# Mutating a minibinder against a DUF961 protein

The target was a DUF961 domain-containing protein from Bacillota.

Target sequence: MELKFVVPNMEKTFGNLEYAGENEVVQRRINGRMTAVSRSYNLYSDVQRADDIIVVLPAEAGEKHFQPEQKVKLINPRITAEGYKIGTRGFTNYILLADDMLPAENK

Starting binder: SNSKTLEVEIESPDEDSEEVKEFRAKIKELKQTIKGKSFKEIIADLLKIVQQFPNIRVVGITNN

Modelled complex:
Amino acid sequence: MELKFVVPNMEKTFGNLEYAGENEVVQRRINGRMTAVSRSYNLYSDVQRADDIIVVLPAEAGEKHFQPEQKVKLINPRITAEGYKIGTRGFTNYILLADDMLPAENK
Amino acid sequence: SNSKTLEVEIESPDEDSEEVKEFRAKIKELKQTIKGKSFKEIIADLLKIVQQFPNIRVVGITNN
């Protein structure tokens, strides 16, 4: 089944985003080599202060090396579901995707 | 403030359809349960609803 996306209002839902470090690199074997497919990063939102936010970027966005608490913005942000199971029960989680992550201007 | 809000913007081929009416009823029900829920919990509940409605696109959400 094709993924359905919901598009967040970034300003009202997440406010200012700050870089909080690397999370995970997903790799796959392609032509005998382990190749990065996506990279995820931890972010802090000044609106969703109780939640750690993880964004997943495609590998073509490159490695991101921001300073802690550096303000960032997302390009083409969208949210989709990720299913997982514990025993025979299915659970739904969300994934925040973006095409890229760039420094945000401080106005 | 002690309250959270959830706003959901959609696009549909027929905004007067029973599909849209049912969707909006489920969103209204969800809004009544969001007190004390984290963003993670709210968005997970929303996504379960969205998956039930093939002709509705959610083009904007606000949660604050």

All structures and binding effects here came from computation, not measurement.

## 1. S38E, L47A, V50Y and N64Q

In the binder's second helix, Leu47 lay against target Val6, Thr80, Ala81 and Tyr94, and Val50 against target Lys4 and Val6. Ser38 and Asn64 only grazed the target. Making these four mutations lowered predicted binding.

Ala47 kept only Ala81, Tyr50 traded Val6 for Ala81, and Glu38 sat near the like charge of target Asp51. Lost hydrophobic cover and repulsion were both plausible causes.

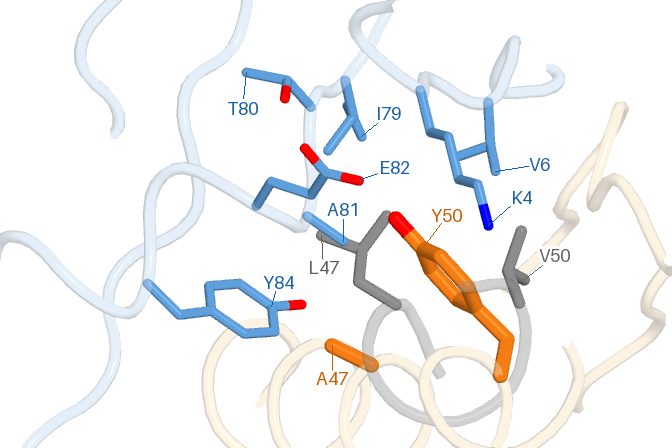
L47A and V50Y near target Lys4, Val6 and Ala81, with old side chains gray, new ones orange and target residues blue. In every panel, a dashed line is a polar contact in that particular model; the text goes by what most predictions agree on, which may be fewer bonds.

## 2. T62I and N63V

On the binder's second strand, Thr62 touched target Lys12, while Asn63 made backbone hydrogen bonds to target Thr13 and Gln48 and another bond to Gln48. The pair registered a large predicted affinity gain and became the baseline.

Ile62 added target Asn9, and Val63 kept the backbone bonds. Binder Lys4 now hydrogen-bonded to target Gln48, and binder Asn64 to the Lys12 backbone. Nonpolar, beta-branched residues suit strands and may have steadied this one.

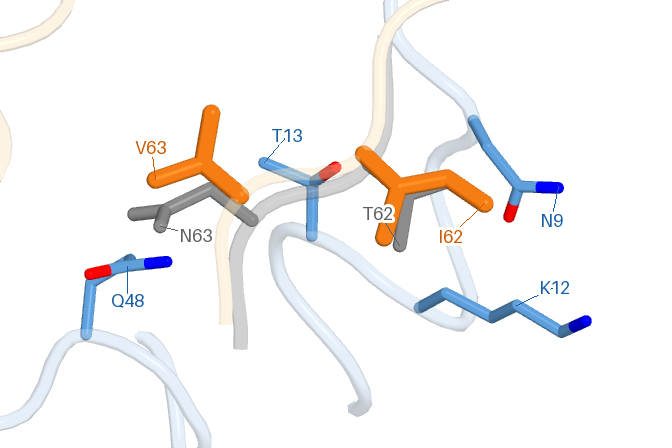
T62I and N63V beside target Asn9, Lys12, Thr13 and Gln48.

## 3. V50W and I61E

Binder Val50 rested on target Lys4 and Val6. Binder Ile61 covered target Val6 and Pro8 while pairing its backbone with Val7 and Asn9. The mutant fell far short of the baseline in predicted binding.

It could not be placed reliably on the target. Tryptophan may have been too bulky, or glutamate too costly to bury against a nonpolar patch.

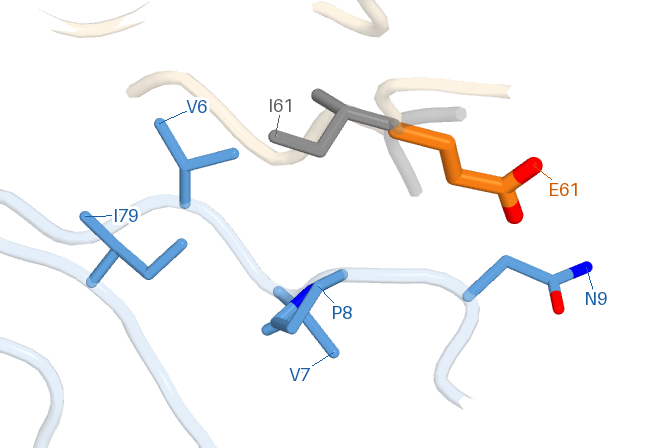
I61E with target Val6, Val7, Pro8 and Asn9.

## 4. V50I and N55Y

Binder Val50 again started against target Lys4 and Val6, while loop residue Asn55 merely brushed that lysine. For predicted binding, these mutations were detrimental.

Ile50 lost Val6, Tyr55 found no lasting partner, and the backbone bond between binder Val58 and target Val7 disappeared. Even one extra methyl group at position 50 may have disturbed the fit, though N55Y could have contributed.

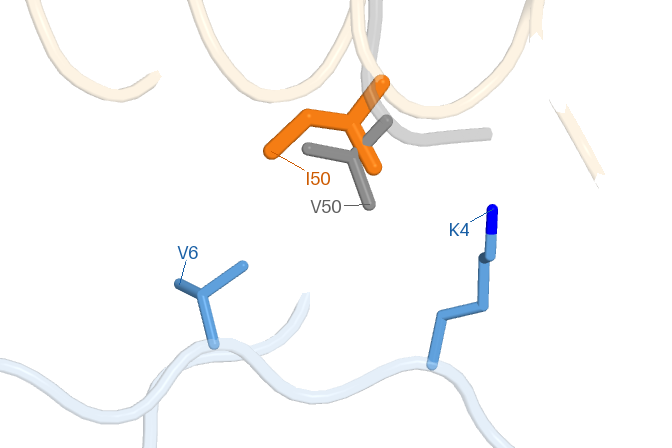
V50I beside target Lys4 and Val6.

## 5. F39Q and V50W

Binder Phe39, early in the second helix, nestled among target Thr13, Phe14, Gln48 and Tyr94, and Val50 met target Lys4 and Val6. With both replaced, predicted binding dropped sharply.

No trustworthy binding arrangement emerged. Recurrence made V50W a suspect, but removing an aromatic ring from between two target aromatics could also have been costly.

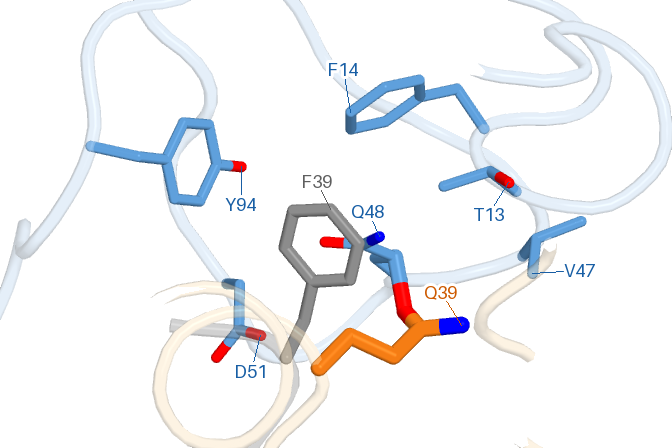
F39Q among target Thr13, Phe14, Gln48 and Tyr94.

## 6. I62L and V63N

Binder Ile62 touched target Asn9 and Lys12, and Val63 made backbone bonds to target Thr13 and Gln48. This mutant was flagged for a large predicted affinity loss.

Leu62 lost Asn9, Asn63 lost Thr13, and the bonds from binder Lys4 and Asn64 vanished. Leucine is as hydrophobic as isoleucine, so this near reversal of mutant 2 suggested that branching at 62, valine at 63, or both mattered.

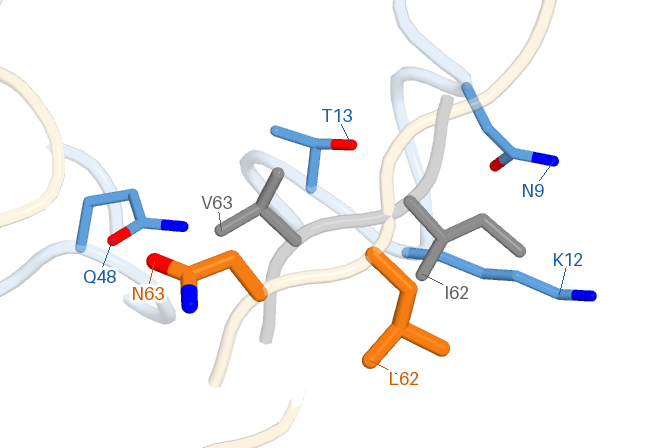
I62L and V63N beside target Asn9, Lys12, Thr13 and Gln48.

## 7. K40M and N64G

Binder Lys40 hydrogen-bonded to target Asp51 and Asn93 and leaned on Tyr94, while the terminal Asn64 bonded to the target Lys12 backbone. The resulting binder was predicted to underperform the baseline by a wide margin.

Met40 retained only Tyr94, and Gly64 scarcely reached the target. Losing polar contacts at both sites together may have mattered, as may glycine's flexibility at the strand's end.

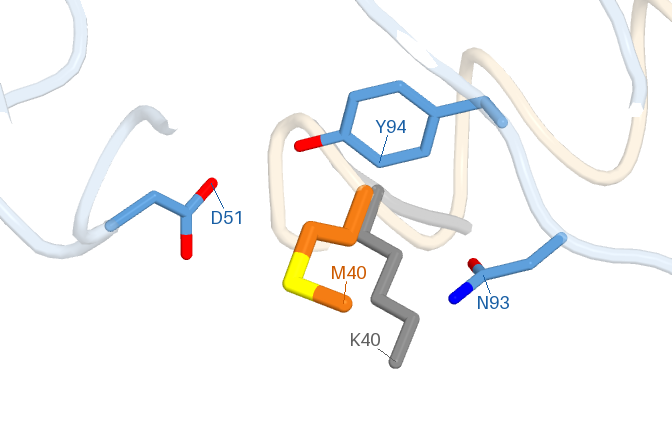
K40M near target Asp51, Asn93 and Tyr94.

## 8. F39Y, K40M, Q51N and F53Y

Binder Phe39 and Lys40 flanked target Tyr94, Gln51 lightly touched target Lys4 and Ala81, and Phe53 made a backbone bond to that lysine. The combination was strongly detrimental to modelled binding.

Tyr39 left Thr13 and Tyr94 for target Asp51 and Ile53, Met40 lacked the lysine's hydrogen bonds, and Asn51 and Tyr53 held no stable contacts. The added hydroxyl may have displaced the ring at 39, but no single mutation could be blamed.

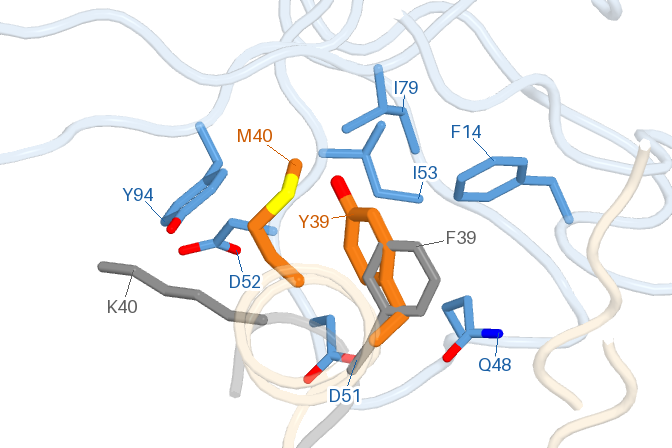
F39Y and K40M with target Phe14, Asp51, Ile53 and Tyr94.

## 9. A44I and K48S

Binder Ala44 and Lys48, a helical turn apart, both only skimmed target Thr92. Making these mutations raised predicted binding, and both were carried forward.

Ile44 reached target Phe91, Thr92 and Asn93, while Ser48 stayed marginal. Binder Gln51 also engaged target Leu3 and the Lys4 backbone. Isoleucine probably filled space that alanine had left empty, although serine's share was not isolated.

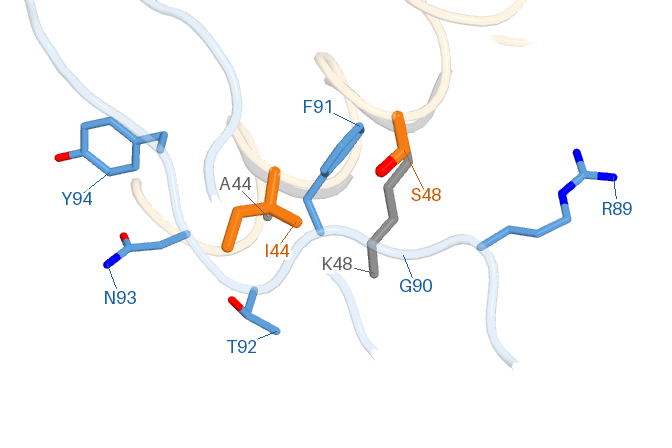
A44I and K48S facing target Phe91, Thr92 and Asn93.

## 10. L47V and I56L

Binder Leu47 now spanned target Val6, Ile79, Thr80 and Ala81, and loop residue Ile56 made a backbone bond to target Lys4. The predictions flagged a large affinity loss.

Leu56 kept its bond, but Val47 lost Val6 and Ile79. As with alanine earlier, a shorter side chain seemed unable to bridge this hydrophobic surface.

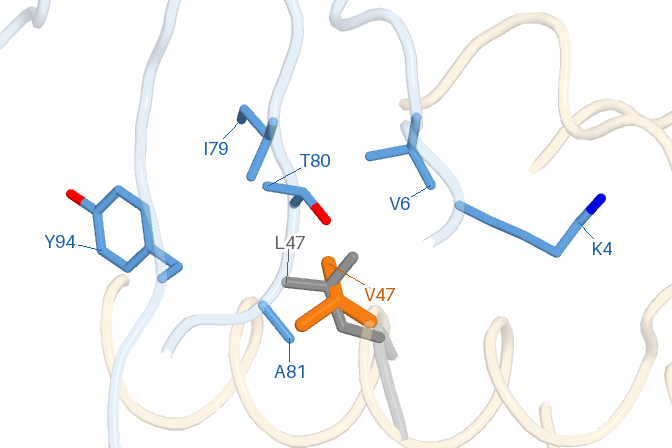
L47V with target Val6, Ile79, Thr80 and Ala81.

## 11. F39R, I43V, I62E and N64L

Binder Phe39 sat by target Phe14 and Tyr94, and Ile43 also touched Tyr94. Binder Ile62 and Asn64 both met target Lys12. In the model, this mutant bound far more weakly than the baseline.

Arg39 kept only target Gln48, and binder Val63 lost its backbone bonds. Glu62 formed a salt bridge with Lys12, but an exposed ion pair was probably poor compensation for a lost aromatic anchor and a loosened strand.

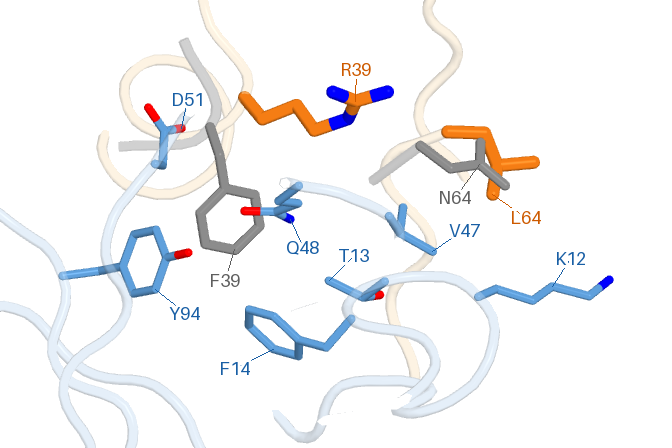
F39R and N64L with target Lys12, Phe14, Gln48 and Tyr94.

## 12. L47W and I61A

Binder Leu47 and Ile61 shared target Val6, with the leucine also reaching Ile79, Thr80 and Ala81, and the isoleucine Pro8. For predicted binding, the pair was about neutral and was not kept.

Trp47 lost Ile79 but added target Leu3 and a hydrogen bond to the Lys4 backbone. Ala61 lost its side-chain contacts yet preserved the strand pairing. A gain may have offset a loss, or both mutations may have been mild.

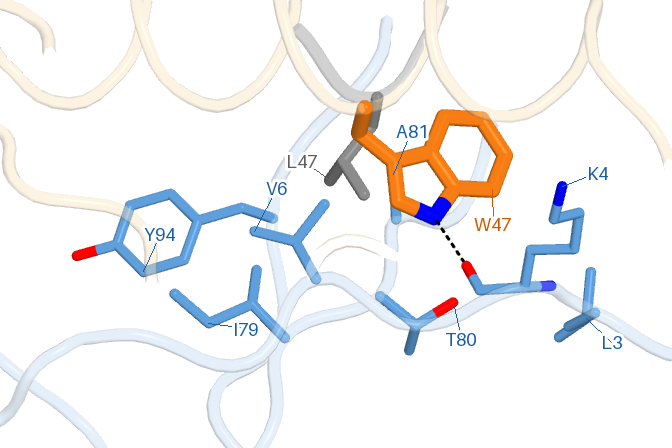
L47W near target Leu3, Lys4, Val6 and Ala81.

## 13. S38H and F53P

These binder residues lay in loops on either side of the second helix, Ser38 grazing target Asp51 and Phe53 making a backbone bond to target Lys4. Mutating both reduced predicted binding.

His38 remained peripheral and Pro53 kept the bond, although neighboring Pro54 lost its own to that lysine. Consecutive prolines may have strained the loop, but the contacts explained little.

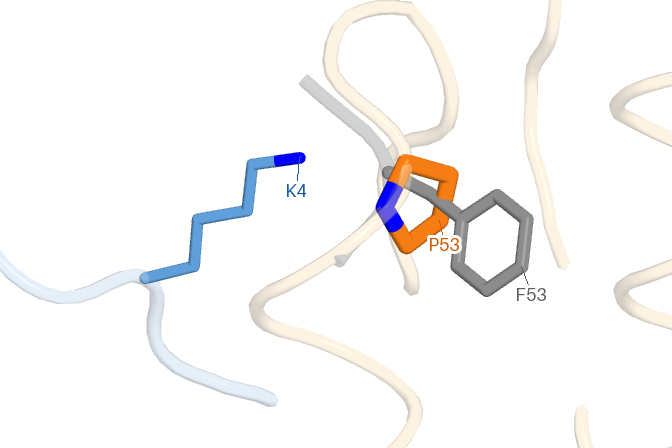
F53P beside target Lys4.

## 14. Q51E, G60N, I61F and N64Q

Binder Gln51 touched target Leu3, Lys4 and Phe91, and Gly60 hardly met Val7. Binder Ile61 covered target Val6 and Pro8, and Asn64 bonded to the Lys12 backbone. This set registered a predicted affinity gain and became the baseline.

Phe61 extended to target Val7 and Ile79 with its backbone bonds intact, Asn60 hydrogen-bonded to target Asn9, and binder Val58 regained its pairing with Val7. Glu51 and Gln64 largely disengaged, so the benefit probably arose at 60 and 61.

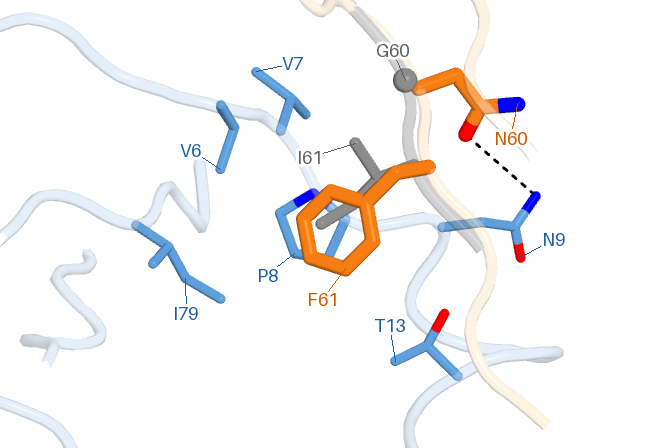
G60N and I61F along target Val6, Val7, Pro8, Asn9 and Ile79.

## 15. I44A and N60L

Binder Ile44 lay against target Thr92 and Asn93, and Asn60 hydrogen-bonded to target Asn9. The mutant was predicted to underperform the baseline.

Ala44 kept only Thr92, Leu60 touched Asn9 without bonding, and backbone bonds to target Val7 and Thr13 were lost. This fitted a preference for bulk at 44 and polarity at 60, without separating them.

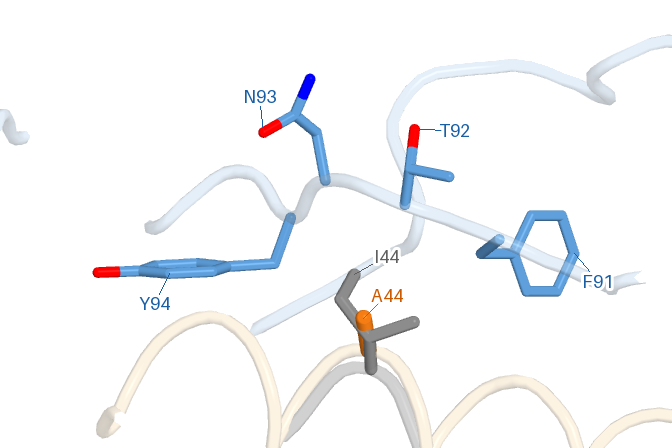
I44A facing target Thr92 and Asn93.

## 16. K40G and F61M

Binder Lys40 now simply rested against target Asn93 and Tyr94, while Phe61 covered target Val6, Val7, Pro8 and Ile79. For computed binding these mutations were roughly neutral, and the baseline stood.

Gly40 made little contact, and Met61 kept Val6, Pro8 and the backbone bonds. Methionine seemed an adequate hydrophobic substitute. Lysine appeared dispensable here, which cautioned against blaming the K40M mutants' losses on its removal alone.

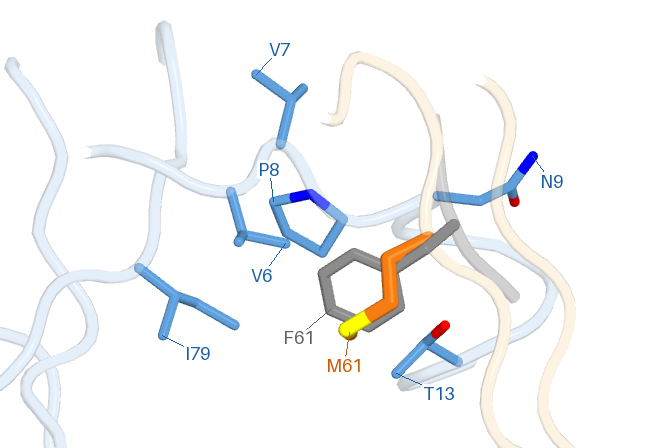
F61M with target Val6, Val7, Pro8 and Ile79.

## The best design and what this target wants

Mutant 14 was the best overall, with a confidently modelled interface and far better predicted binding than the start. It carried A44I, K48S, Q51E, G60N, I61F, T62I, N63V and N64Q.

Final binder: SNSKTLEVEIESPDEDSEEVKEFRAKIKELKQTIKGKSFKEIIIDLLSIVEQFPNIRVVNFIVQ

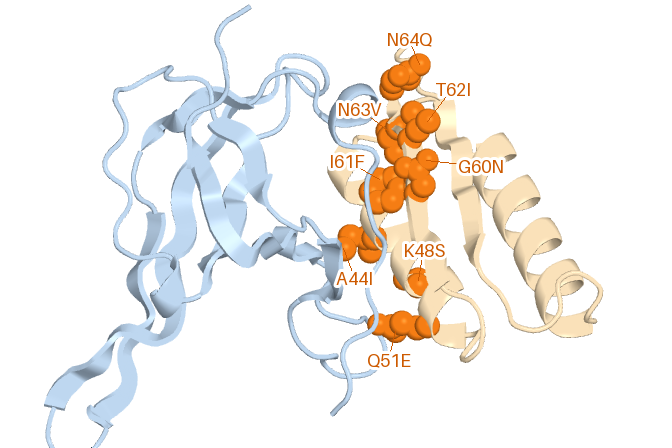
The final complex, with target pale blue, binder pale orange and side chains differing from the start as orange spheres.

The predictions favored a binder strand pairing with target Val7 and Asn9, beside a hydrophobic helix face. On the strand, they favored a hydrogen-bonding Asn60 toward target Asn9, nonpolar Phe or Met at 61 over target Val6 and Pro8, and beta-branched Ile62 and Val63.

On the helix, they favored Phe39 against target Phe14 and Tyr94, Ile44 against target Thr92 and Asn93, a large hydrophobic residue at 47 reaching target Val6 and Ala81, and compact Val50 beside target Lys4.

Mutants that replaced binder Phe39, shortened 47, enlarged 50, or put glutamate at 61 or 62 all had weaker predicted binding. Because every mutant combined mutations, these preferences remained inferences.